Interviewer: What is the target here?

Designer: It is 5-formyltetrahydrofolate cyclo-ligase from Cyanophyceae, an enzyme of folate metabolism; the chain shown may be only one domain of it. The binder is a 64-residue minibinder. Everything said here about structure and binding comes from computation; none of it has been measured at the bench.

Interviewer: For reference, here are the two starting sequences.

Target: MRRQLKAARREALETEPGAILASAIRHLPPLLARLGRSGALGLYWPLRGEPDLLALPEQLTERCGLSGVALPAVTASGELGYRAWRAGGPLVPDACGIPAPPGTEPALAPDALALLLVPGLAVDEGGYRLGYGGGYYDRLRARAAWRGVPALVVLPSCCRRRRLPRESWDVPFHGWLSEDGLEWLQAVELDC

Starting binder: HMKLADEVRLEFPKMTPKEAAAWLNKIDGATKTGKVDREEGEEAYAVLASRMDENDIDPYEFVG

This is the structural model for those sequences.
């Protein structure tokens, strides 16, 4: 399943390389306004075959009243946290080799995040994400304090599924964002 | 003076799957941020990704 989904995602992104970014620019501002949460946009550093959203901070931060952006960083102990990042600021490889804000940046509390954008290989109609198997986002979001932070899976529409395998402890995402637009599955804090 | 791709060929057999996946991400990040020459970085990435695939190592399994 993962191998086929990676190939499908890569092909979709190569065919329409800016489509998900354009969709994010169009659809995230109304959602952020309805959520009414202050804080940073939780972005991600795009690996190959992931949607590249690094242009979002310039497009959205002032427009949406965000305090800035944050990137995830995995520590040597295998824990994922978010650290503030100014676009163009310094980056060092985290424990997974992924560019992240330096360890001198304080880890943000969950109430400092307005919305998380998380890459995935698939998402089902219940908001359950198929990730890469490292479990870093799943472990973070299993923590009660993080579970309430709005989170969307970012992927091409061809990677949506009706139903994915899951365990009783898996935490669903609040929805997804694709080139087709944004789907919000829960009415949590939309009209604050 | 060794090319990064040649370093990958030399060092890959000594790595765990987790180490190889982290190195793949480091090469990609360094290439994208200009810390490594683009052609050299692209070649090294391709070699490492190919060796990982030949050994059934999924580079994404070690990220979230």
């Amino acid at each position: 399943m993962r191998r086929q989904l990676k190939a499908a995602r890569r092909e979709a992104l190569e065919t329409e390389p800016g489509a998900i970014l354009a969709s994010a620019i169009r659809h995230l501002p109304p959602l952020l306004a309805r959520l009414g949460r202050s804080g940073a946009l939780g972005l991600y550093w795009p690996l190959r075959g992931e949607p590249d959203l690094l242009a979002l901070p310039e497009q959205l931060t002032e427009r949406c009243g965000l305090s800035g952006v944050a990137l995830p960083a995995v520590t040597a102990s295998g824990e994922l946290g978010y650290r503030a990042w100014r676009a163009g600021g310094p980056l060092v490889p985290d424990a997974c080799g992924i560019p992240a804000p330096p360890g001198t940046e304080p880890a943000l509390a969950p109430d400092a995040l307005a919305l998380l954008l998380v890459p995935g290989l698939a998402v089902d109609e219940g908001g359950y994400r198929l990730g890469y198997g490292g479990g870093y986002y799943d472990r973070l979001r299993a923590r009660a304090a993080w579970r309430g932070v709005p989170a969307l899976v970012v992927l091409p529409s061809c990677c949506r599924r009706r139903r994915l395998p899951r365990e009783s402890w898996d935490v669903p995402f609040h929805g997804w964002l694709s080139e087709d637009g944004l789907e919000w599955l829960q009415a949590v804090e939309l009209d604050c | 003076h060794m090319k990064l791709a040649d370093e990958v060929r030399l060092e890959f057999p000594k790595m765990t799957p987790k180490e190889a996946a982290a190195w793949l991400n480091k090469i990609d990040g360094a290439t994208k941020t200009g810390k490594v020459d683009r052609e050299e970085g692209e070649e090294a990435y391709a070699v490492l990704a190919s060796r990982m695939d030949e050994n059934d190592i999924d580079p994404y399994e070690f990220v979230g």

Interviewer: What does the site look like?

Designer: On the target, loop residues W45, P46, L47 and R48 lie near a strand region containing P72, V74, L80, P93 and I98, with C96 and G97 in the adjoining loop and strand. Helix residues Y136 and Y137 add aromatic surface, while R3, K6 and R10 add positive charge. In the starting model, the binder's helix 2 and helix 3 face the W45–R48 loop and the P93–I98 stretch, and its C-terminal loop reaches K6, Y132 and G134.

Interviewer: The first variant is N25F+Y45D+V63W. Beneficial, detrimental or neutral?

Designer: Detrimental, by a wide margin in the predictions, so the starting design remains the working design. N25 on helix 2 bonds to the backbone of the target's C96, Y45 on helix 3 packs against R48, and V63 in the C-terminal loop touches C96, I98 and Y132. The model places none of the three replacements confidently, so the contacts can't say which one does the harm.

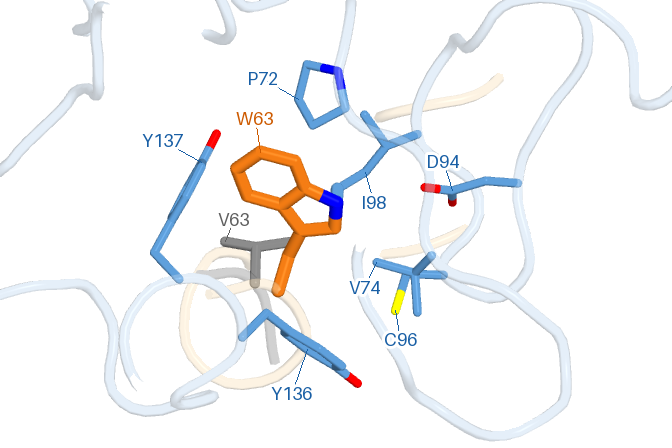
V63W in close-up, with the old side chain gray, the new one orange and target residues P72, V74, D94, C96, I98, Y136 and Y137 blue. In every panel, a dashed line is a polar contact in that particular model; the text goes by what most predictions agree on, which may be fewer bonds.

Interviewer: Next is D56E, alone. Does it weaken the interaction?

Designer: No, the predicted interaction is essentially unaffected, and the working design doesn't change. D56 sits in a loop and has no steady contact with the target; neither does E56. The substitution also preserves the negative charge, so little change is unsurprising.

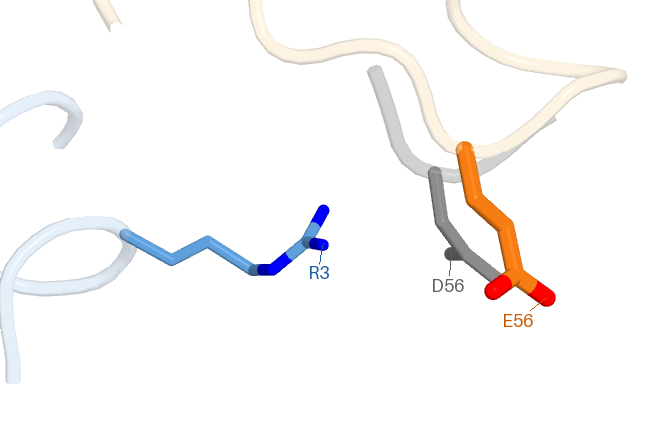
D56E in close-up, with target residue R3.

Interviewer: Then K26R+G64R. Which way does affinity move?

Designer: Upward, according to the predictions, and both substitutions are carried forward. On helix 2, R26 keeps K26's contacts with P93 and G97. At the C-terminus, G64 offers only a backbone hydrogen bond to R129, whereas R64's side chain bonds to the backbone of W45 and lies against P72, L80, I98, Y136 and Y137. That new surface probably helps, though the pair isn't separated, and V63 loses its contacts with C96 and G134.

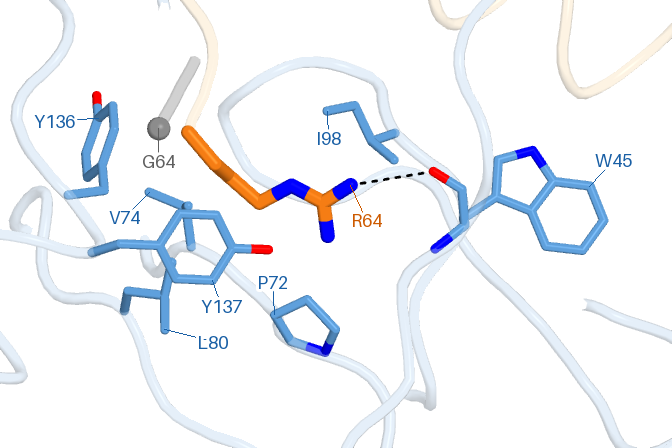
G64R in close-up, with target residues W45, P72, V74, L80, I98, Y136 and Y137.

Interviewer: Position 64 again, with R64Y alone. Does it improve binding?

Designer: Yes, the predictions favor it, and Y64 joins the working design. It keeps R64's neighbors and adds V74, D94 and C96. Its side chain hydrogen-bonds to D94 and to the backbone of P72, in place of the bond to W45. An aromatic ring with a polar hydroxyl plausibly suits this mostly nonpolar patch, and here the credit belongs to one substitution.

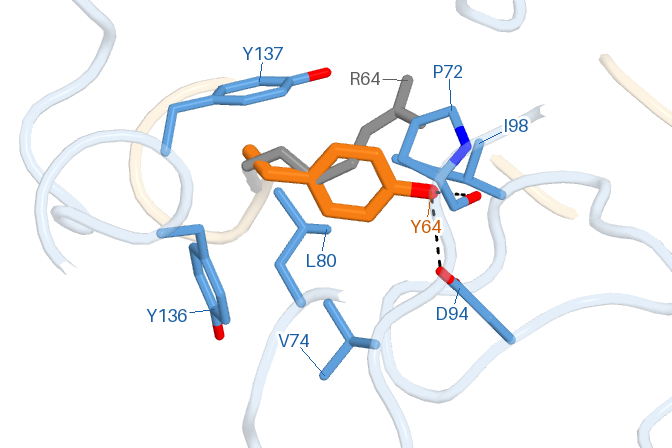
R64Y in close-up, with target residues P72, V74, L80, D94, I98, Y136 and Y137.

Interviewer: Y45L, also alone. Beneficial, detrimental or neutral?

Designer: Detrimental, and strongly so in the predictions; Y45 stays. The tyrosine on helix 3 packs against the target's R48. L45 hardly reaches it, and the neighboring salt bridge from E42 to R48 disappears too. Losing the aromatic ring likely costs the binder its hold on that arginine.

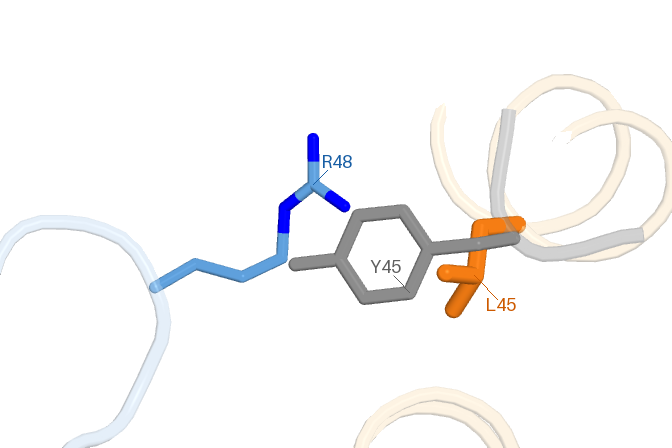
Y45L in close-up, with target residue R48.

Interviewer: Now V63I+Y64R. Does this pair weaken the interaction?

Designer: Yes, it is predicted to weaken it greatly, and neither substitution is kept. I63 repeats V63's contacts with L47, I98 and Y132. R64 gives up V74, D94 and C96, along with both of Y64's hydrogen bonds. Those losses may explain much of the drop, but a share from I63 can't be excluded.

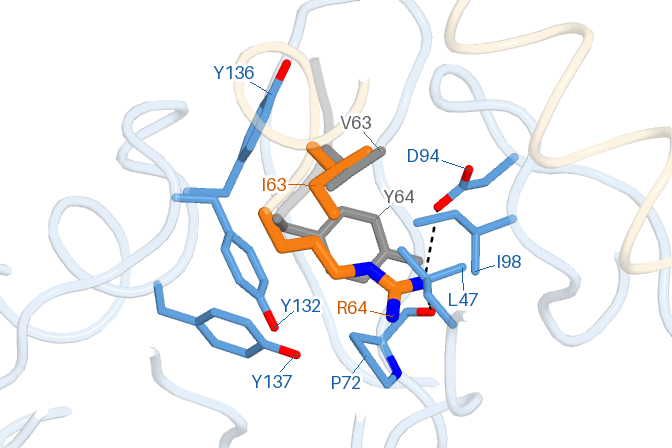
V63I and Y64R in close-up, with target residues L47, P72, D94, I98, Y132, Y136 and Y137.

Interviewer: K32V+Y64I. Which direction does affinity take?

Designer: Downward, by a large predicted step, so the working design stands. K32 on helix 2 packs on W45 and bonds to the backbone of P46; V32 keeps only the packing. I64 still covers P72, V74, L80, I98 and both tyrosines, but loses D94, C96 and the hydrogen bonds. Both new side chains are nonpolar and can't replace the lost polar contacts, a likely part of the cost.

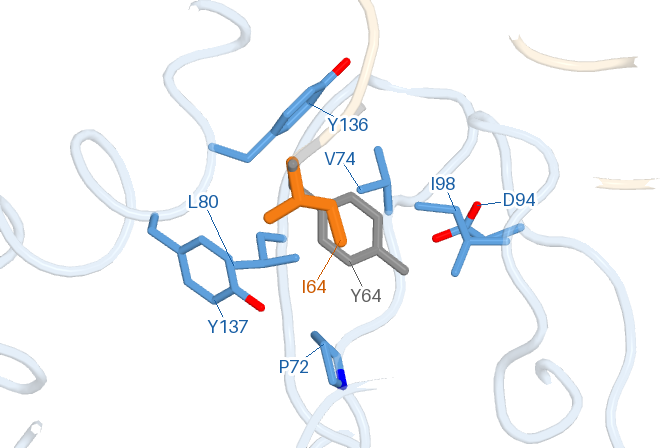
Y64I in close-up, with target residues P72, V74, L80, D94, I98, Y136 and Y137.

Interviewer: R26L+E42D. Does that improve binding?

Designer: No, the predictions make it much worse, and both are dropped. L26 still touches P93 and G97 but loses the backbone pairing with G97. D42 keeps the salt bridge to R48. The lost pairing is one candidate cause, but the contacts don't settle the matter.

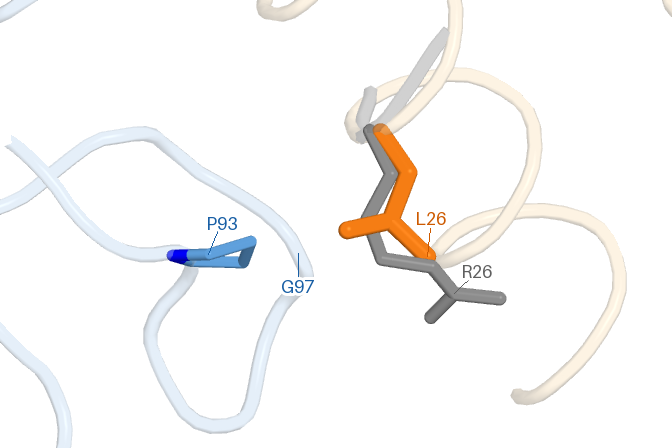
R26L in close-up, with target residues P93 and G97.

Interviewer: N25A+D28T, both on helix 2. Which label fits?

Designer: Detrimental, again with a large predicted loss, so N25 and D28 remain. N25 bonds to the backbone of C96 and packs on G97 and I98; D28 forms a salt bridge with R48. Neither replacement is placed with confidence. Threonine carries no charge to pair with R48, which may contribute.

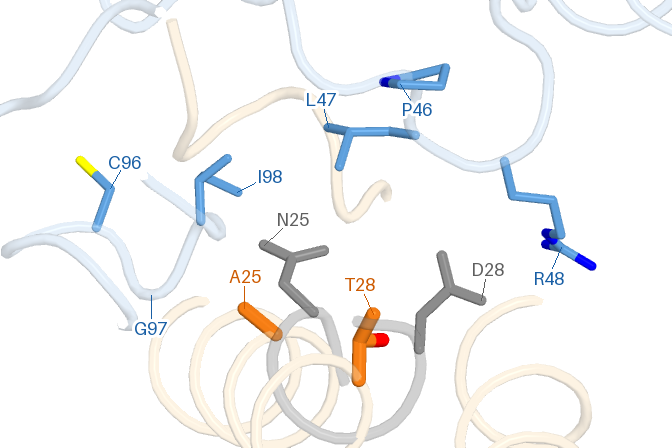
N25A and D28T in close-up, with target residues P46, L47, R48, C96, G97 and I98.

Interviewer: A22S+R26F. Does the interaction weaken?

Designer: Yes, the model expects weaker binding, though the fall is less severe than the last one. The working design is unchanged. At position 22, alanine and serine alike only graze A95, C96 and G97. F26 keeps P93 and the backbone pairing with G97 but no longer packs on G97. That is a small change, and it doesn't fully explain the result.

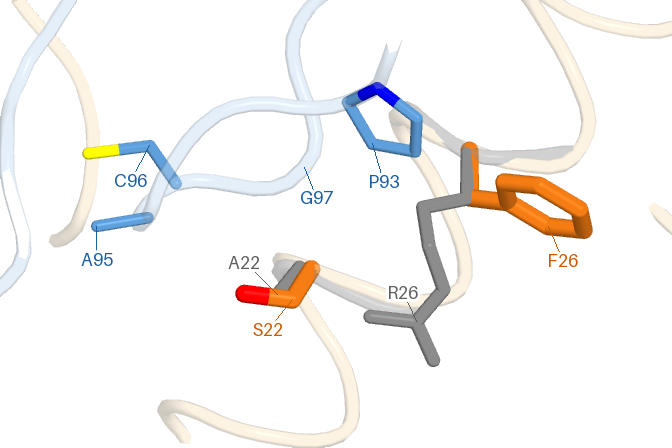
A22S and R26F in close-up, with target residues P93, A95, C96 and G97.

Interviewer: Y60R+V63K, in the C-terminal loop. Where does affinity go?

Designer: Downward, and far down in the predictions; both are rejected. Y60 packs on K6 and Y132 and bonds to the backbone of R48. R60 loses that bond and sits near the target's R2, while K63 comes close to K6 and no longer touches I98. Putting positive charge beside positive charge is a plausible reason, even though the loop picks up some new backbone contacts.

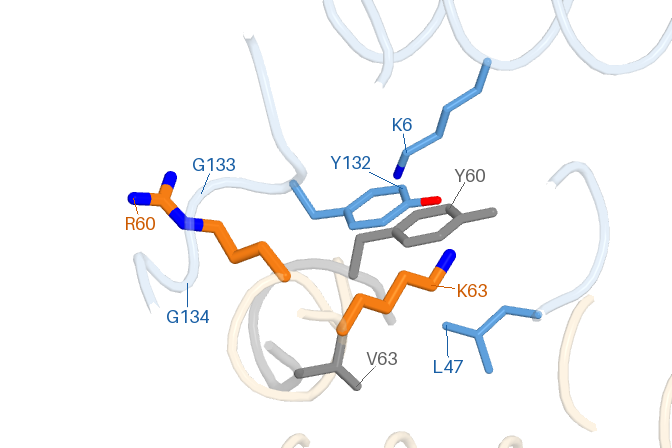
Y60R and V63K in close-up, the old binder laid onto the new pose, with target residues K6, L47, Y132, G133 and G134.

Interviewer: G29V+Y45F. An improvement?

Designer: No, it is predicted to be much worse, and neither is adopted. V29 on helix 2 packs more fully on W45 and P99 than G29 does, and F45 still packs on R48. Yet N25 loses all its contacts with C96, G97 and I98. The bulkier V29 may disturb the fit nearby, but Y45F changes at the same time.

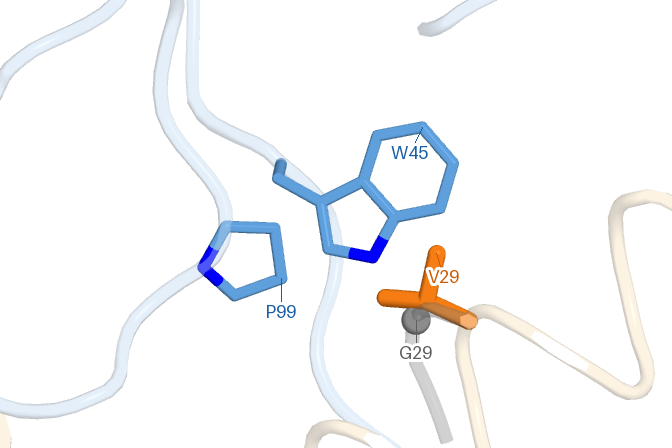
G29V in close-up, with target residues W45 and P99.

Interviewer: W23Y+N25F+E61A. Beneficial, detrimental or neutral?

Designer: Beneficial, in the predictions, and all three are carried forward. F25 trades N25's contacts with C96, G97 and I98 for packing on L47, a nonpolar match that may help. Y23, like W23, has no steady contact with the target, and A61 only brushes Y132 and G134. V63 regains C96 but leaves L47 and Y132. The three aren't separated, so F25 can't claim the gain alone.

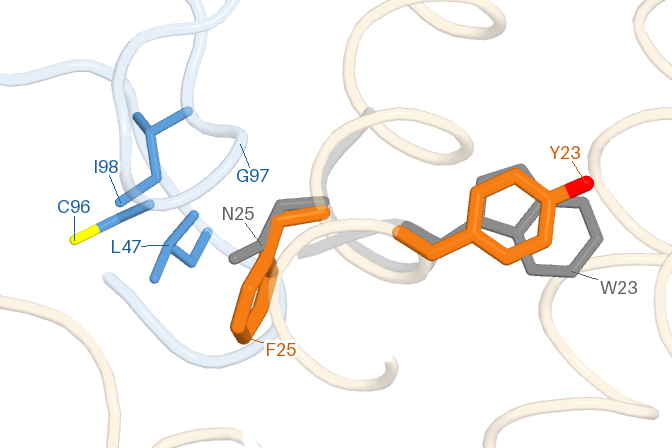
W23Y and N25F in close-up, with target residues L47, C96, G97 and I98.

Interviewer: F25N+R26K+Y64G. Does this weaken the interaction?

Designer: Yes, very substantially in the predictions, so all three are turned down. N25 recovers its contacts with C96, G97 and I98, and K26 holds P93 and G97. G64, however, has no side chain to cover the patch from P72 to Y137, leaving just a backbone bond to R129. That is the largest visible loss, though not an isolated one.

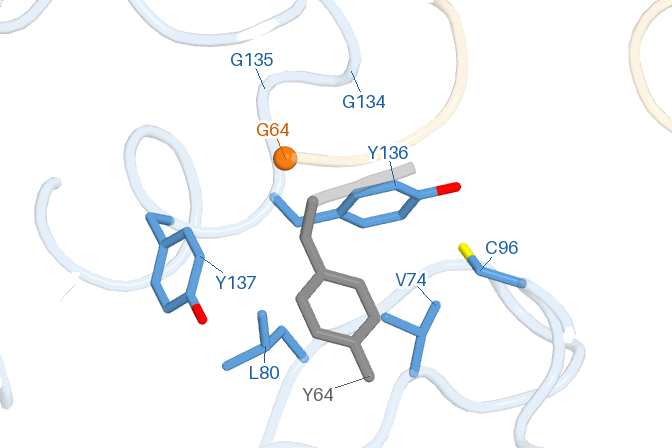
Y64G in close-up, with target residues V74, L80, C96, G134, G135, Y136 and Y137.

Interviewer: R26N+D28Q. Which way does affinity move?

Designer: Downward, a plain predicted loss, and the working design holds. N26 keeps R26's contacts with P93 and G97. Q28 is uncharged, so it swaps the salt bridge with R48 for a hydrogen bond to the backbone of P46. K32 gives up its own bond there and pairs with the target's D52 instead. Losing the charge pair with R48 may matter most.

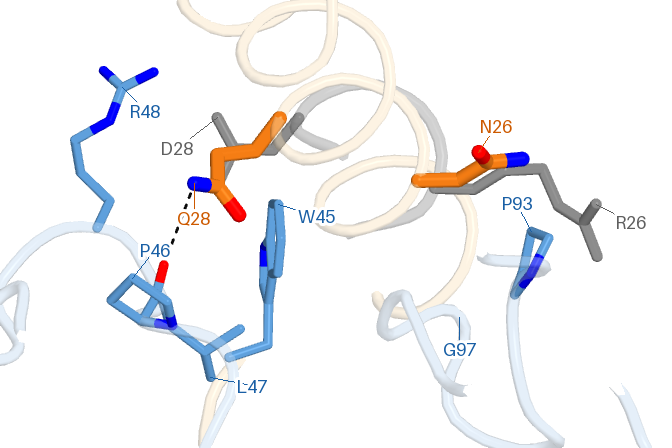
R26N and D28Q in close-up, with target residues W45, P46, L47, R48, P93 and G97.

Interviewer: F25R+R26M+Y60F. Does it improve binding?

Designer: No, the predictions put it far below the working design, which stays as it is. R25 and M26 actually touch more of the target than their predecessors. F60 still packs on K6, L47 and Y132 and adds E50, but without a hydroxyl it loses the bond to the backbone of R48. K32 loses its bond to P46 as well. Those polar losses are a possible cause, not a proven one.

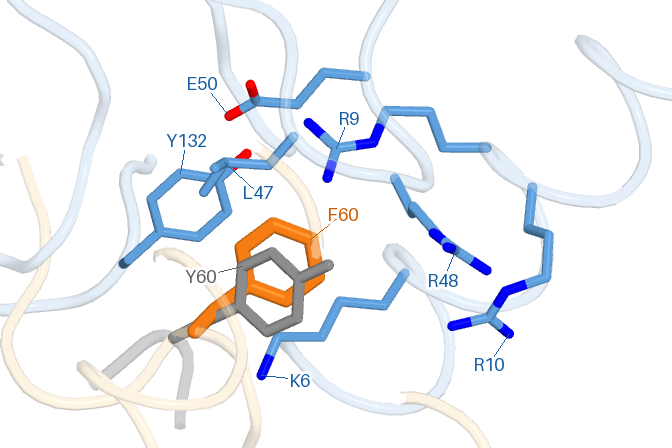
Y60F in close-up, with target residues K6, R9, R10, L47, R48, E50 and Y132.

Interviewer: F25W+E42F+D56R. Which label?

Designer: Neutral: predicted binding is about the same, and the working design is retained. W25 keeps L47 and adds R48. F42 loses the salt bridge and barely meets R48, while R56 makes no steady contact, as D56 does. Y60 gains a hydrogen bond to R10. Gains and losses may simply offset each other.

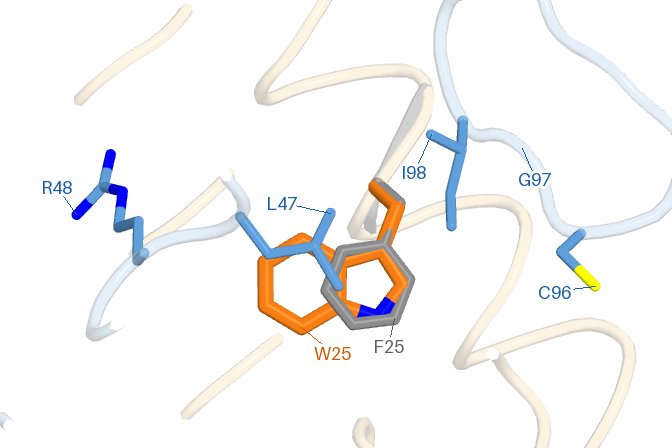
F25W in close-up, with target residues L47, R48, C96, G97 and I98.

Interviewer: That is the last variant. Which design stands?

Designer: The one carrying W23Y, N25F, K26R, E61A and G64Y, predicted to bind far better than the start.

Final binder: HMKLADEVRLEFPKMTPKEAAAYLFRIDGATKTGKVDREEGEEAYAVLASRMDENDIDPYAFVY

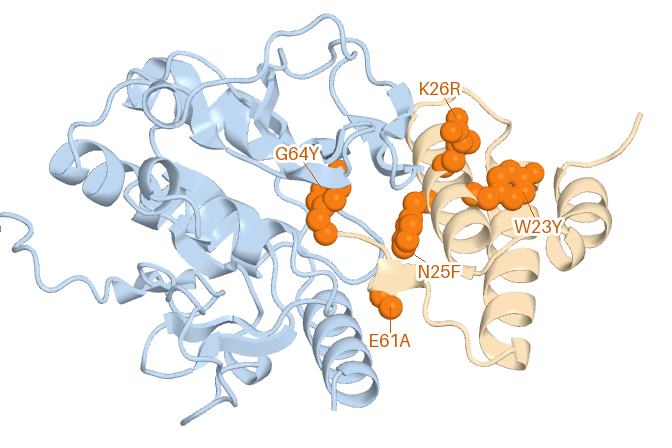
The whole final complex, target pale blue and binder pale orange, with the side chains that differ from the start shown as orange spheres.

Interviewer: So what does this target want from a binder?

Designer: The predictions most clearly favor tyrosine at position 64, which covers the patch from P72 to Y137 and bonds to D94. Arginine there beats glycine only as part of a pair, and tyrosine beats arginine on its own. Isoleucine and glycine appear only in combinations that lose badly.

Position 45 wants to stay tyrosine, facing R48. Leucine fails alone; phenylalanine fails only in company, so the hydroxyl's value is unsettled.

Around R48, an acid at position 28 looks worth keeping, since both uncharged replacements sit in losing pairs. The acid at 42 looks less critical, because phenylalanine is tolerated there within a neutral trio.

At 25, a large aromatic that reaches L47 is favored, though always alongside other changes. Arginine remains the choice at 26, but its advantage over lysine is never isolated. Keeping Y60 and V63 is the cautious course, as every variant changing either one loses heavily.

Avoid adding positive charge near R2 and K6, and don't count contacts alone: several losing variants gain some. Position 56, with no steady contact, is freer to change.